# Side-chain swaps in a minibinder against a winged helix-turn-helix regulator

A tryptophan, flanked on its helix by a valine and several arginines, is the most distinctive residue of the site examined here. The target is a winged helix-turn-helix transcriptional regulator from a Chloroflexota bacterium, and the binder is a 93-residue minibinder. All structures and binding outcomes described here are computed predictions, and none comes from an assay.

Target sequence: MDEVVRAGDLEIDLGRRLVRRRGEVIPLSRTEWLLLQYLAANAGKVMGTAEVLRAVWGPEYEDDIQHLRVWISRLRRKLAAGQGESPGVIKTMQGVGYMLDAEAPAGDR

Starting design: SPPPPGTAAGRAQERENEDLLDNVQHFIEELERQRQMAAQGQELPEEEEPLTVESVRGHRAFRRARRLFRRRRLSRRLARRFRRLLRRLRALQ

Modelled complex:
Amino acid sequence: MDEVVRAGDLEIDLGRRLVRRRGEVIPLSRTEWLLLQYLAANAGKVMGTAEVLRAVWGPEYEDDIQHLRVWISRLRRKLAAGQGESPGVIKTMQGVGYMLDAEAPAGDR
Amino acid sequence: SPPPPGTAAGRAQERENEDLLDNVQHFIEELERQRQMAAQGQELPEEEEPLTVESVRGHRAFRRARRLFRRRRLSRRLARRFRRLLRRLRALQ
Repeated sequence: MDEVVRAGDLEIDLGRRLVRRRGEVIPLSRTEWLLLQYLAANAGKVMGTAEVLRAVWGPEYEDDIQHLRVWISRLRRKLAAGQGESPGVIKTMQGVGYMLDAEAPAGDR
Repeated sequence: SPPPPGTAAGRAQERENEDLLDNVQHFIEELERQRQMAAQGQELPEEEEPLTVESVRGHRAFRRARRLFRRRRLSRRLARRFRRLLRRLRALQ
């Protein structure tokens, strides 16, 4: 039983290792997927820069803040593709790290 | 010294080196995109890190890939790939 994380108009299917927008798969590279998966598995929690770098690229990258910034920027663009500049689902917590801002499941309003 | 090709260690080393070149390629692609934005009169979003040829060359992934290339530690296939990446970066000078 694999969980689907919902953020904005995205459905992140951790079990099938896919992300969809309105039912359409957004193609991600292996590294982009690993980065998204890590944030989605920890949705709502601020993941520290060193922690993310270690998880996705290994300990030799843990102090390479610029590396993560470039990859986060690339991932944000793919997830937001052509949607105008609505707020992105990946939030920067300045000086700390990044968080996937997941919405609560649809339920009683 | 590199592990023999065709062994499990050799295949693991080849995958590791390929991942390294993927990182290098990614940085070059981001620099290419930023140059295209500048040519179209577009500004970088505030959260994007500006890249230069120097910053890509100074990045640890690039420096490590270049070291392996100069010491002939990359497979023939990956050496050809790195040479193409170098040409792309040089075109951005």

Each variant is built on the best design so far, called the baseline, and compared with it. Swaps always refer to binder residues. The first baseline is the starting design, which the calculation cannot place on the target with confidence.

1. E49D/R60L gives a predicted loss. It shortens an acidic loop side chain and replaces a positive charge in the binder's third helix with a hydrophobic group. Neither design has a reliable binding mode, and the two effects cannot be separated.

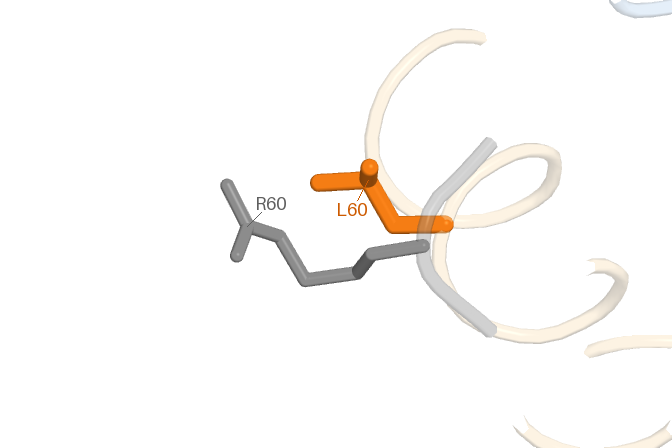
R60L, with the old binder laid onto the new pose, the old side chain in gray and the new in orange; target residues, blue in the close-ups, are too distant to be drawn here. Dashes in these pictures mark polar contacts in a single prediction; only those that persist from model to model count as bonds in the text.

2. F27M is disfavored by the calculation. A flexible thioether replaces an aromatic ring in the binder's first helix, but the docking remains too uncertain to tie the result to a contact.

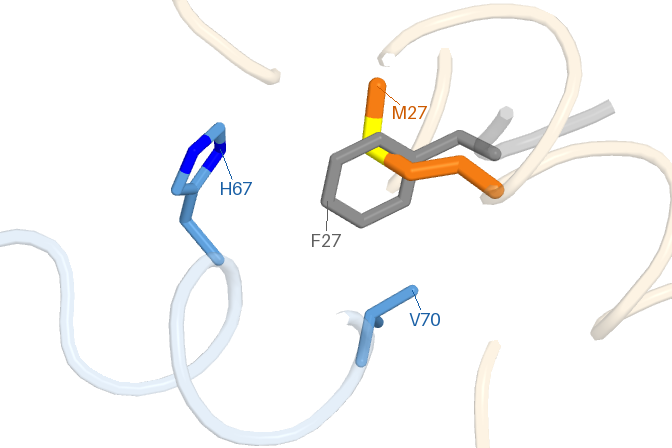
F27M, with target residues H67 and V70.

3. With E29Y, predicted affinity is lower. The first helix gives up a negative charge for a bulky ring, and no dependable pose emerges.

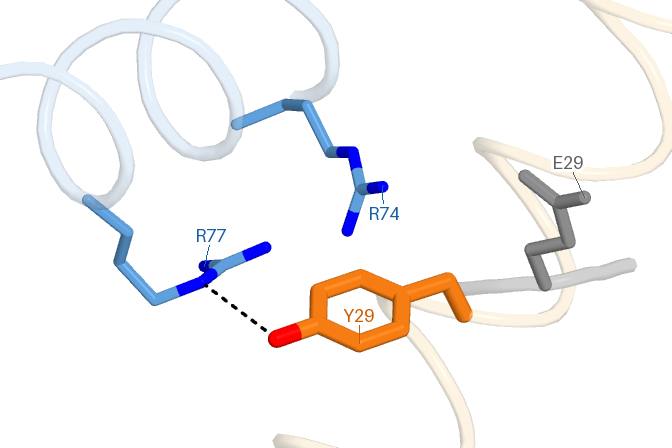
E29Y, with target residues R74 and R77.

4. N23H/E47N is predicted to be deleterious. The variant puts an imidazole in the first helix and neutralizes an acidic loop residue. The binder's placement stays unresolved, and either swap could be responsible.

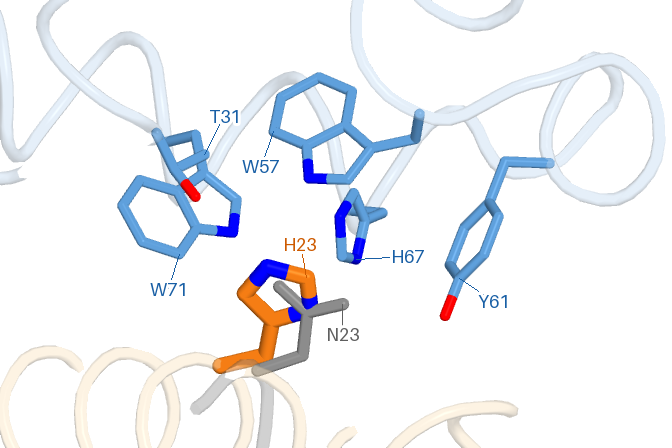
N23H, with target residues T31, W57, Y61, H67 and W71.

5. N23Y brings a predicted loss. Tested alone, a large aromatic side chain in place of this small amide does not settle the binder on the target.

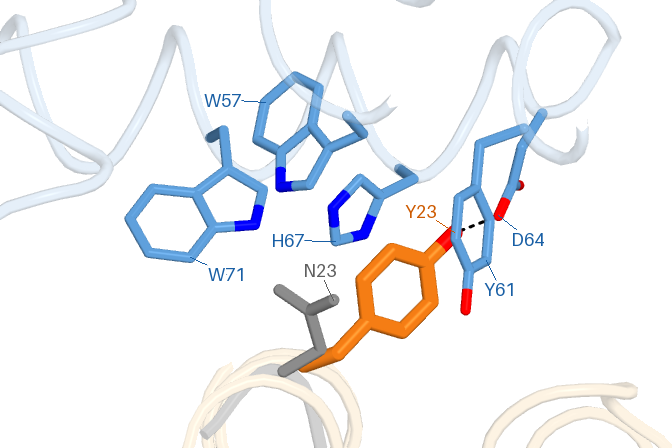
N23Y, with target residues W57, Y61, D64, H67 and W71.

6. E30D is predicted to destabilize the complex. This first-helix residue keeps its charge but loses a methylene group of reach. There are no trustworthy contacts to explain the result.

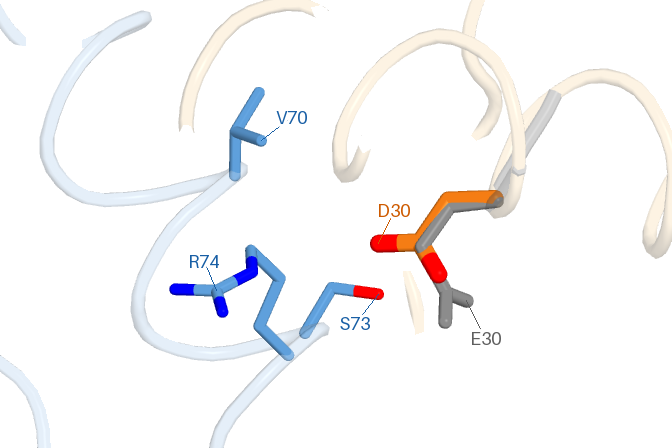
E30D, with the old binder laid onto the new pose and target residues V70, S73 and R74.

7. The calculation disfavors N23A. Alanine generally suits a helix better than asparagine does, yet in this background the binding mode remains undefined.

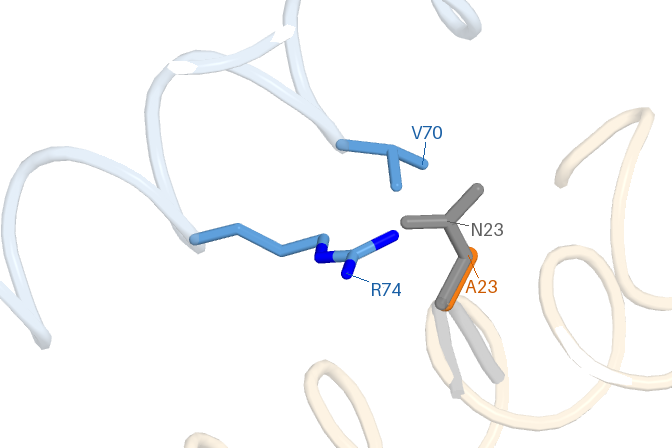
N23A, with the old binder laid onto the new pose and target residues V70 and R74.

8. F27T lowers predicted affinity. Threonine is small, polar and branched close to the backbone. Both replacements of binder F27 fare worse, which hints that the ring is useful, although neither has a pose firm enough to show why.

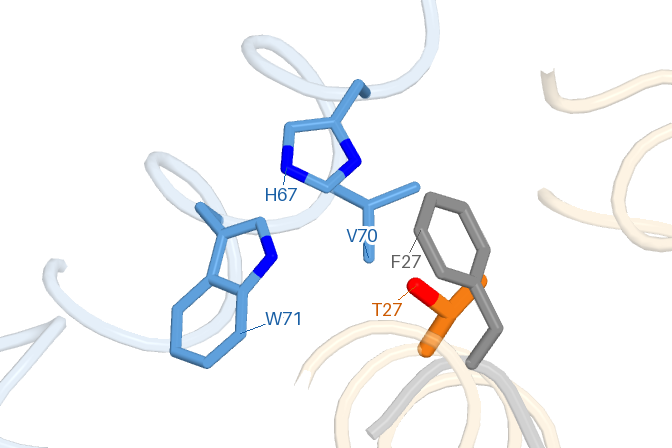
F27T, with target residues H67, V70 and W71.

9. E30L is predicted to be deleterious. Leucine removes both the charge and the hydrogen-bonding ability of this side chain. The pose is still uncertain, so the cause remains open.

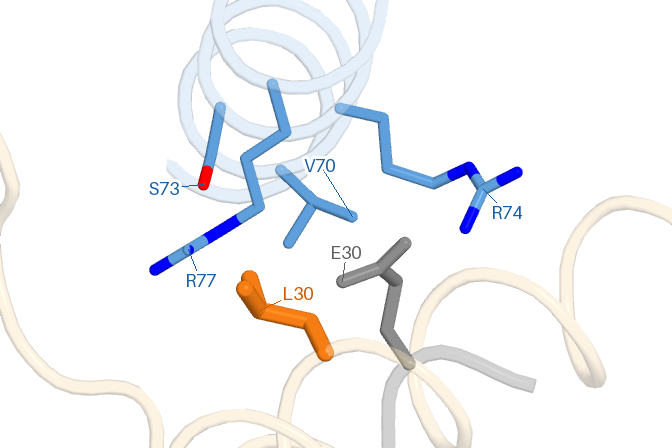
E30L, with target residues V70, S73, R74 and R77.

10. D22E yields a predicted gain and becomes the baseline. The binder now adopts a confident pose, in which E22 on its first helix just grazes target S29 and T31. Such light contact hardly explains the gain, and glutamate's greater tendency to form helices may contribute.

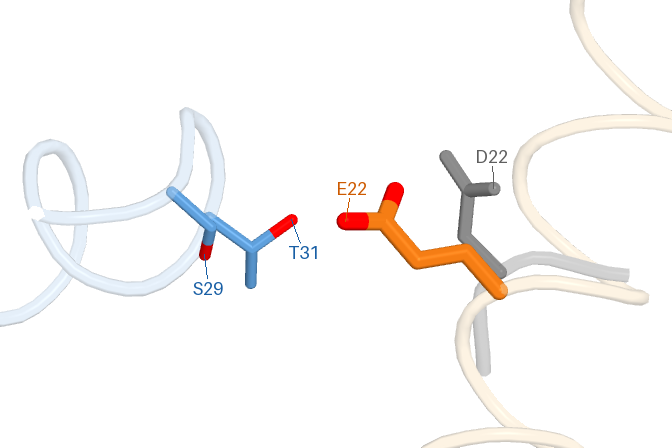
D22E, with target residues S29 and T31.

11. E29G causes a large predicted loss. In the baseline, binder E29 forms a salt bridge with target R74, whereas the glycine variant can no longer be docked reliably. The lost charge pair is a likely cause, and glycine may also loosen the helix.

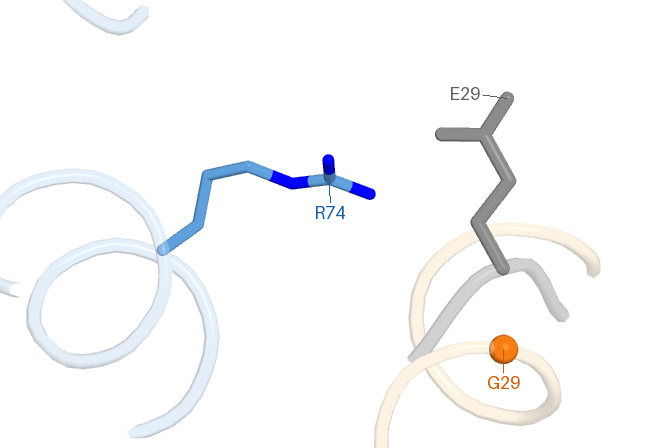
E29G, with target residue R74.

12. H26A produces a large predicted gain and is carried forward with D22E. Both histidine and alanine at this first-helix position rest against target W71 and R74, so a methyl group probably fits better beside these bulky residues. Elsewhere, binder E47 comes into contact with target T92. Three contacts disappear despite the gain: the salt bridge from binder E48 to target R77, the packing of binder L51 against target V70, and the hydrogen bond from binder R60 to the backbone of target E60.

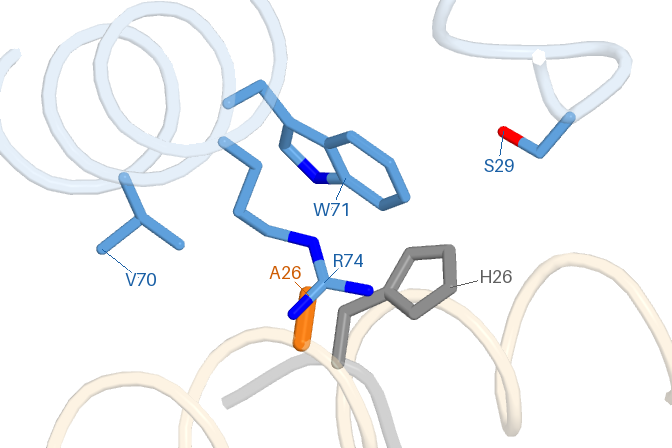
H26A, with target residues S29, V70, W71 and R74.

13. E29R/E30Q is strongly disfavored by the calculation. Binder position 29 trades its salt bridge with target R74 for a positive charge close to that arginine. At position 30, glutamine keeps the contact with target V70 and the hydrogen bond to S73, but salt bridges to R74 and R77 give way to a hydrogen bond with R77. Contacts from the binder's loops also shift. Repulsion at position 29 is a plausible cause, consistent with E29G, but this variant does not isolate it.

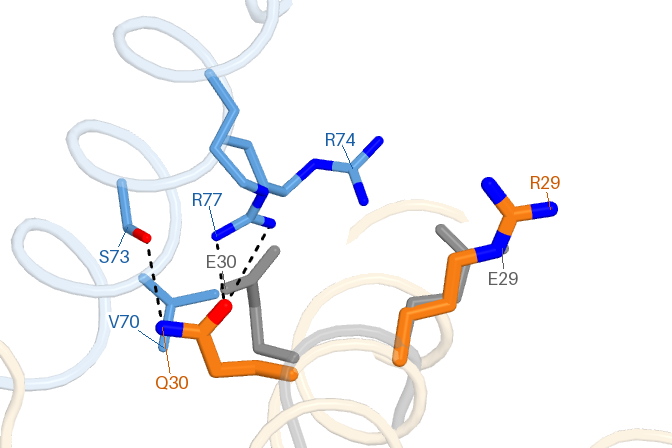
E29R/E30Q, with target residues V70, S73, R74 and R77.

14. A26I/E47D is predicted to destabilize the complex. Isoleucine meets target W71 and R74 as alanine does, while binder E30 no longer packs against R74. In the binder's loop, position 47 exchanges its contact with target T92 for a salt bridge with R76, and binder E48 gains one with target R77. The added charge pairs evidently do not compensate. Crowding at position 26 may be responsible, though either swap could contribute.

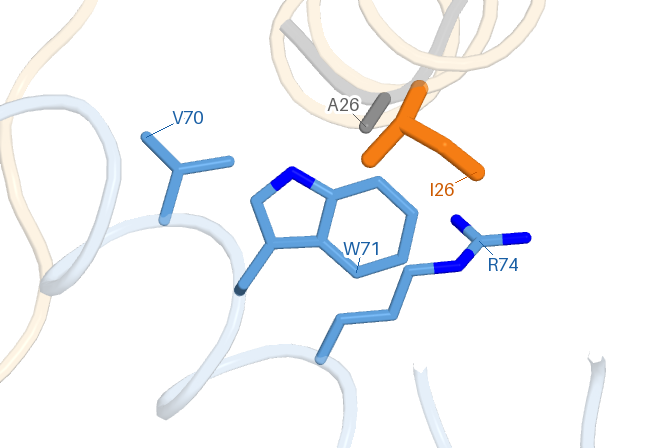
A26I, with target residues V70, W71 and R74.

15. N23A/E49Q is predicted to be neutral, and the baseline stands. Binder N23 lies against target H67 and hydrogen-bonds to W71, whereas alanine only brushes them. In the loop, binder E49 touches target Q66 and forms a salt bridge with R69, while glutamine packs against R69 and hydrogen-bonds to it. Binder R60 regains its bond to the target E60 backbone, but binder E30 loses its salt bridge to target R74 and binder E48 its bond to target S73. These changes are either minor or offset one another.

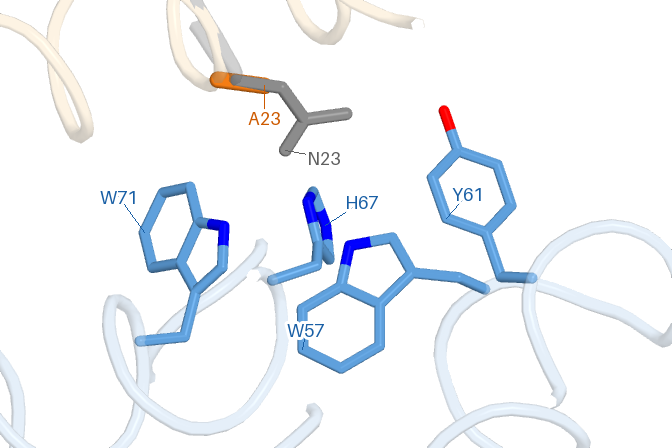
N23A, with target residues W57, Y61, H67 and W71.

16. E49Q alone leaves predicted affinity about the same and is not retained. The salt bridge with target R69 becomes a packing contact, a backbone hydrogen bond forms with target Q66, and binder R60 again reaches target E60. The charge at position 49 thus appears dispensable, and comparison with variant 15 suggests that N23A has little effect in this background.

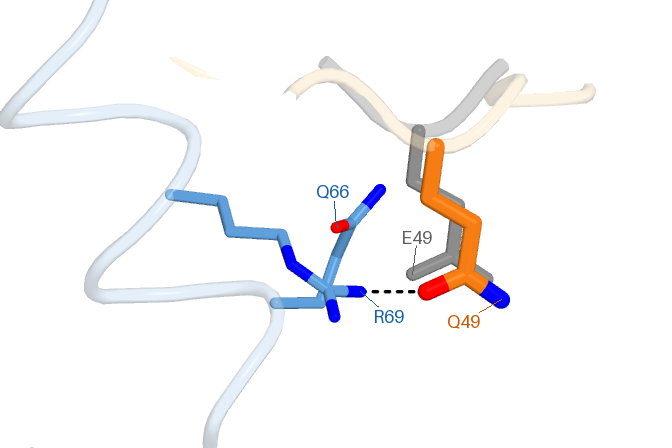
E49Q, with target residues Q66 and R69.

17. N23A/E30Q is predicted to be beneficial, and both swaps join the baseline. Alanine again gives up the hydrogen bond to target W71. Binder Q30 loses glutamate's salt bridges to target R74 and R77, but stays against V70 and hydrogen-bonds to S73 and R77. Binder R60 bonds to the target E60 backbone, while binder E22 moves near the like-charged target E32. The apparent neutrality of N23A in variant 15 points to E30Q or to the combination, although the contacts offer no clear reason for the gain. The result also strengthens the case against E29R in variant 13.

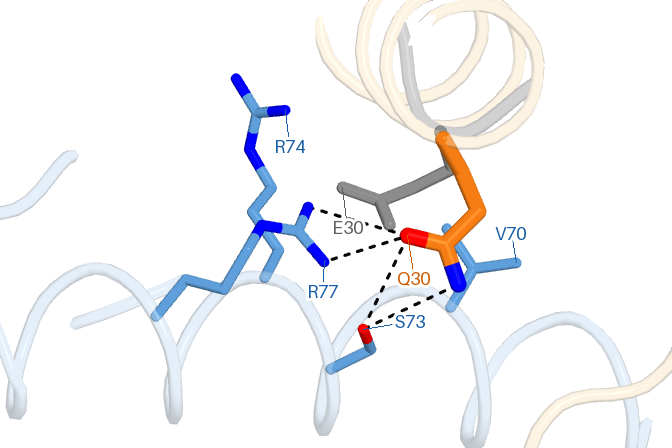
E30Q, with target residues V70, S73, R74 and R77.

18. A26L results in a predicted loss. Leucine keeps the contacts with target W71 and R74 and adds one with V70, but binder Q30 loses its hydrogen bonds to target S73 and R77. The larger side chain probably props the helix away from the target, which would also fit the results with histidine and isoleucine.

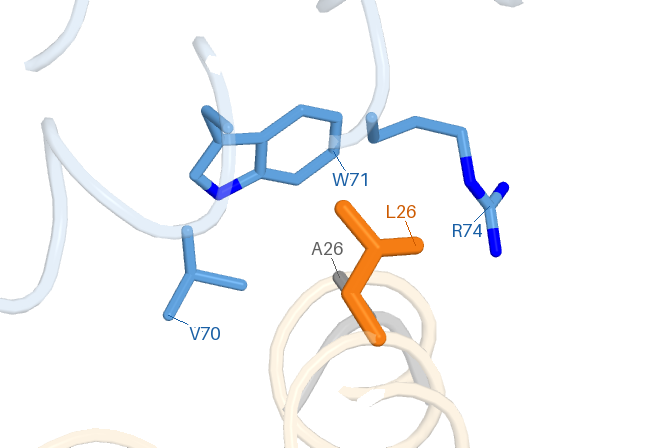
A26L, with target residues V70, W71 and R74.

The best design overall is variant 17, which carries D22E/N23A/H26A/E30Q. It shows a large predicted gain over the starting design, and its interface is modelled with confidence.

Final design: SPPPPGTAAGRAQERENEDLLEAVQAFIEQLERQRQMAAQGQELPEEEEPLTVESVRGHRAFRRARRLFRRRRLSRRLARRFRRLLRRLRALQ

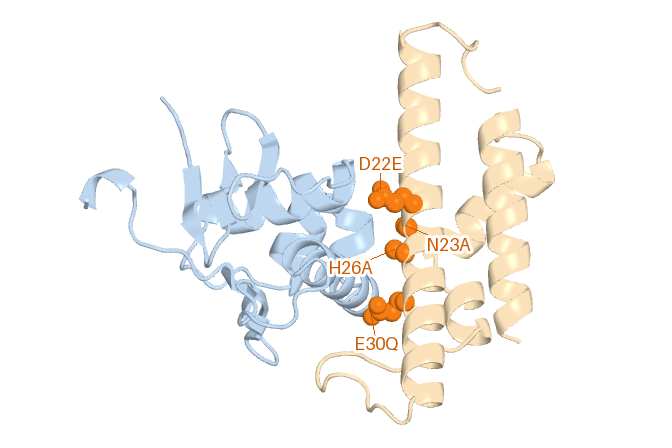
The final complex, with the target in pale blue, the binder in pale orange and the side chains changed by D22E/N23A/H26A/E30Q as orange spheres.

The predictions favor a binder whose first helix lies close against target V70, W71 and R74. The clearest preferences are alanine at binder position 26, facing W71 and R74, and glutamate at 29, paired with R74. Phenylalanine at 27 rests against target Q66, H67 and V70. Glutamine at 30, which hydrogen-bonds to target S73 and R77, is favored together with alanine at 23. Glutamate is preferred to aspartate at 22, where in the final model it bonds to target S29 and touches W71.

Around this core, modelled salt bridges link binder D19, E47, E49 and R60 to target R30, R76, R69 and D64, respectively, although glutamine serves about as well at 49. The calculations disfavor bulk at position 26 and loss or reversal of the charge at 29. With less structural support, they also disfavor methionine or threonine at 27, aromatic rings at 23, and aspartate or leucine at 30. Beyond the charge pair with target R74, a close fit of the helix appears to matter more to predicted affinity than additional salt bridges.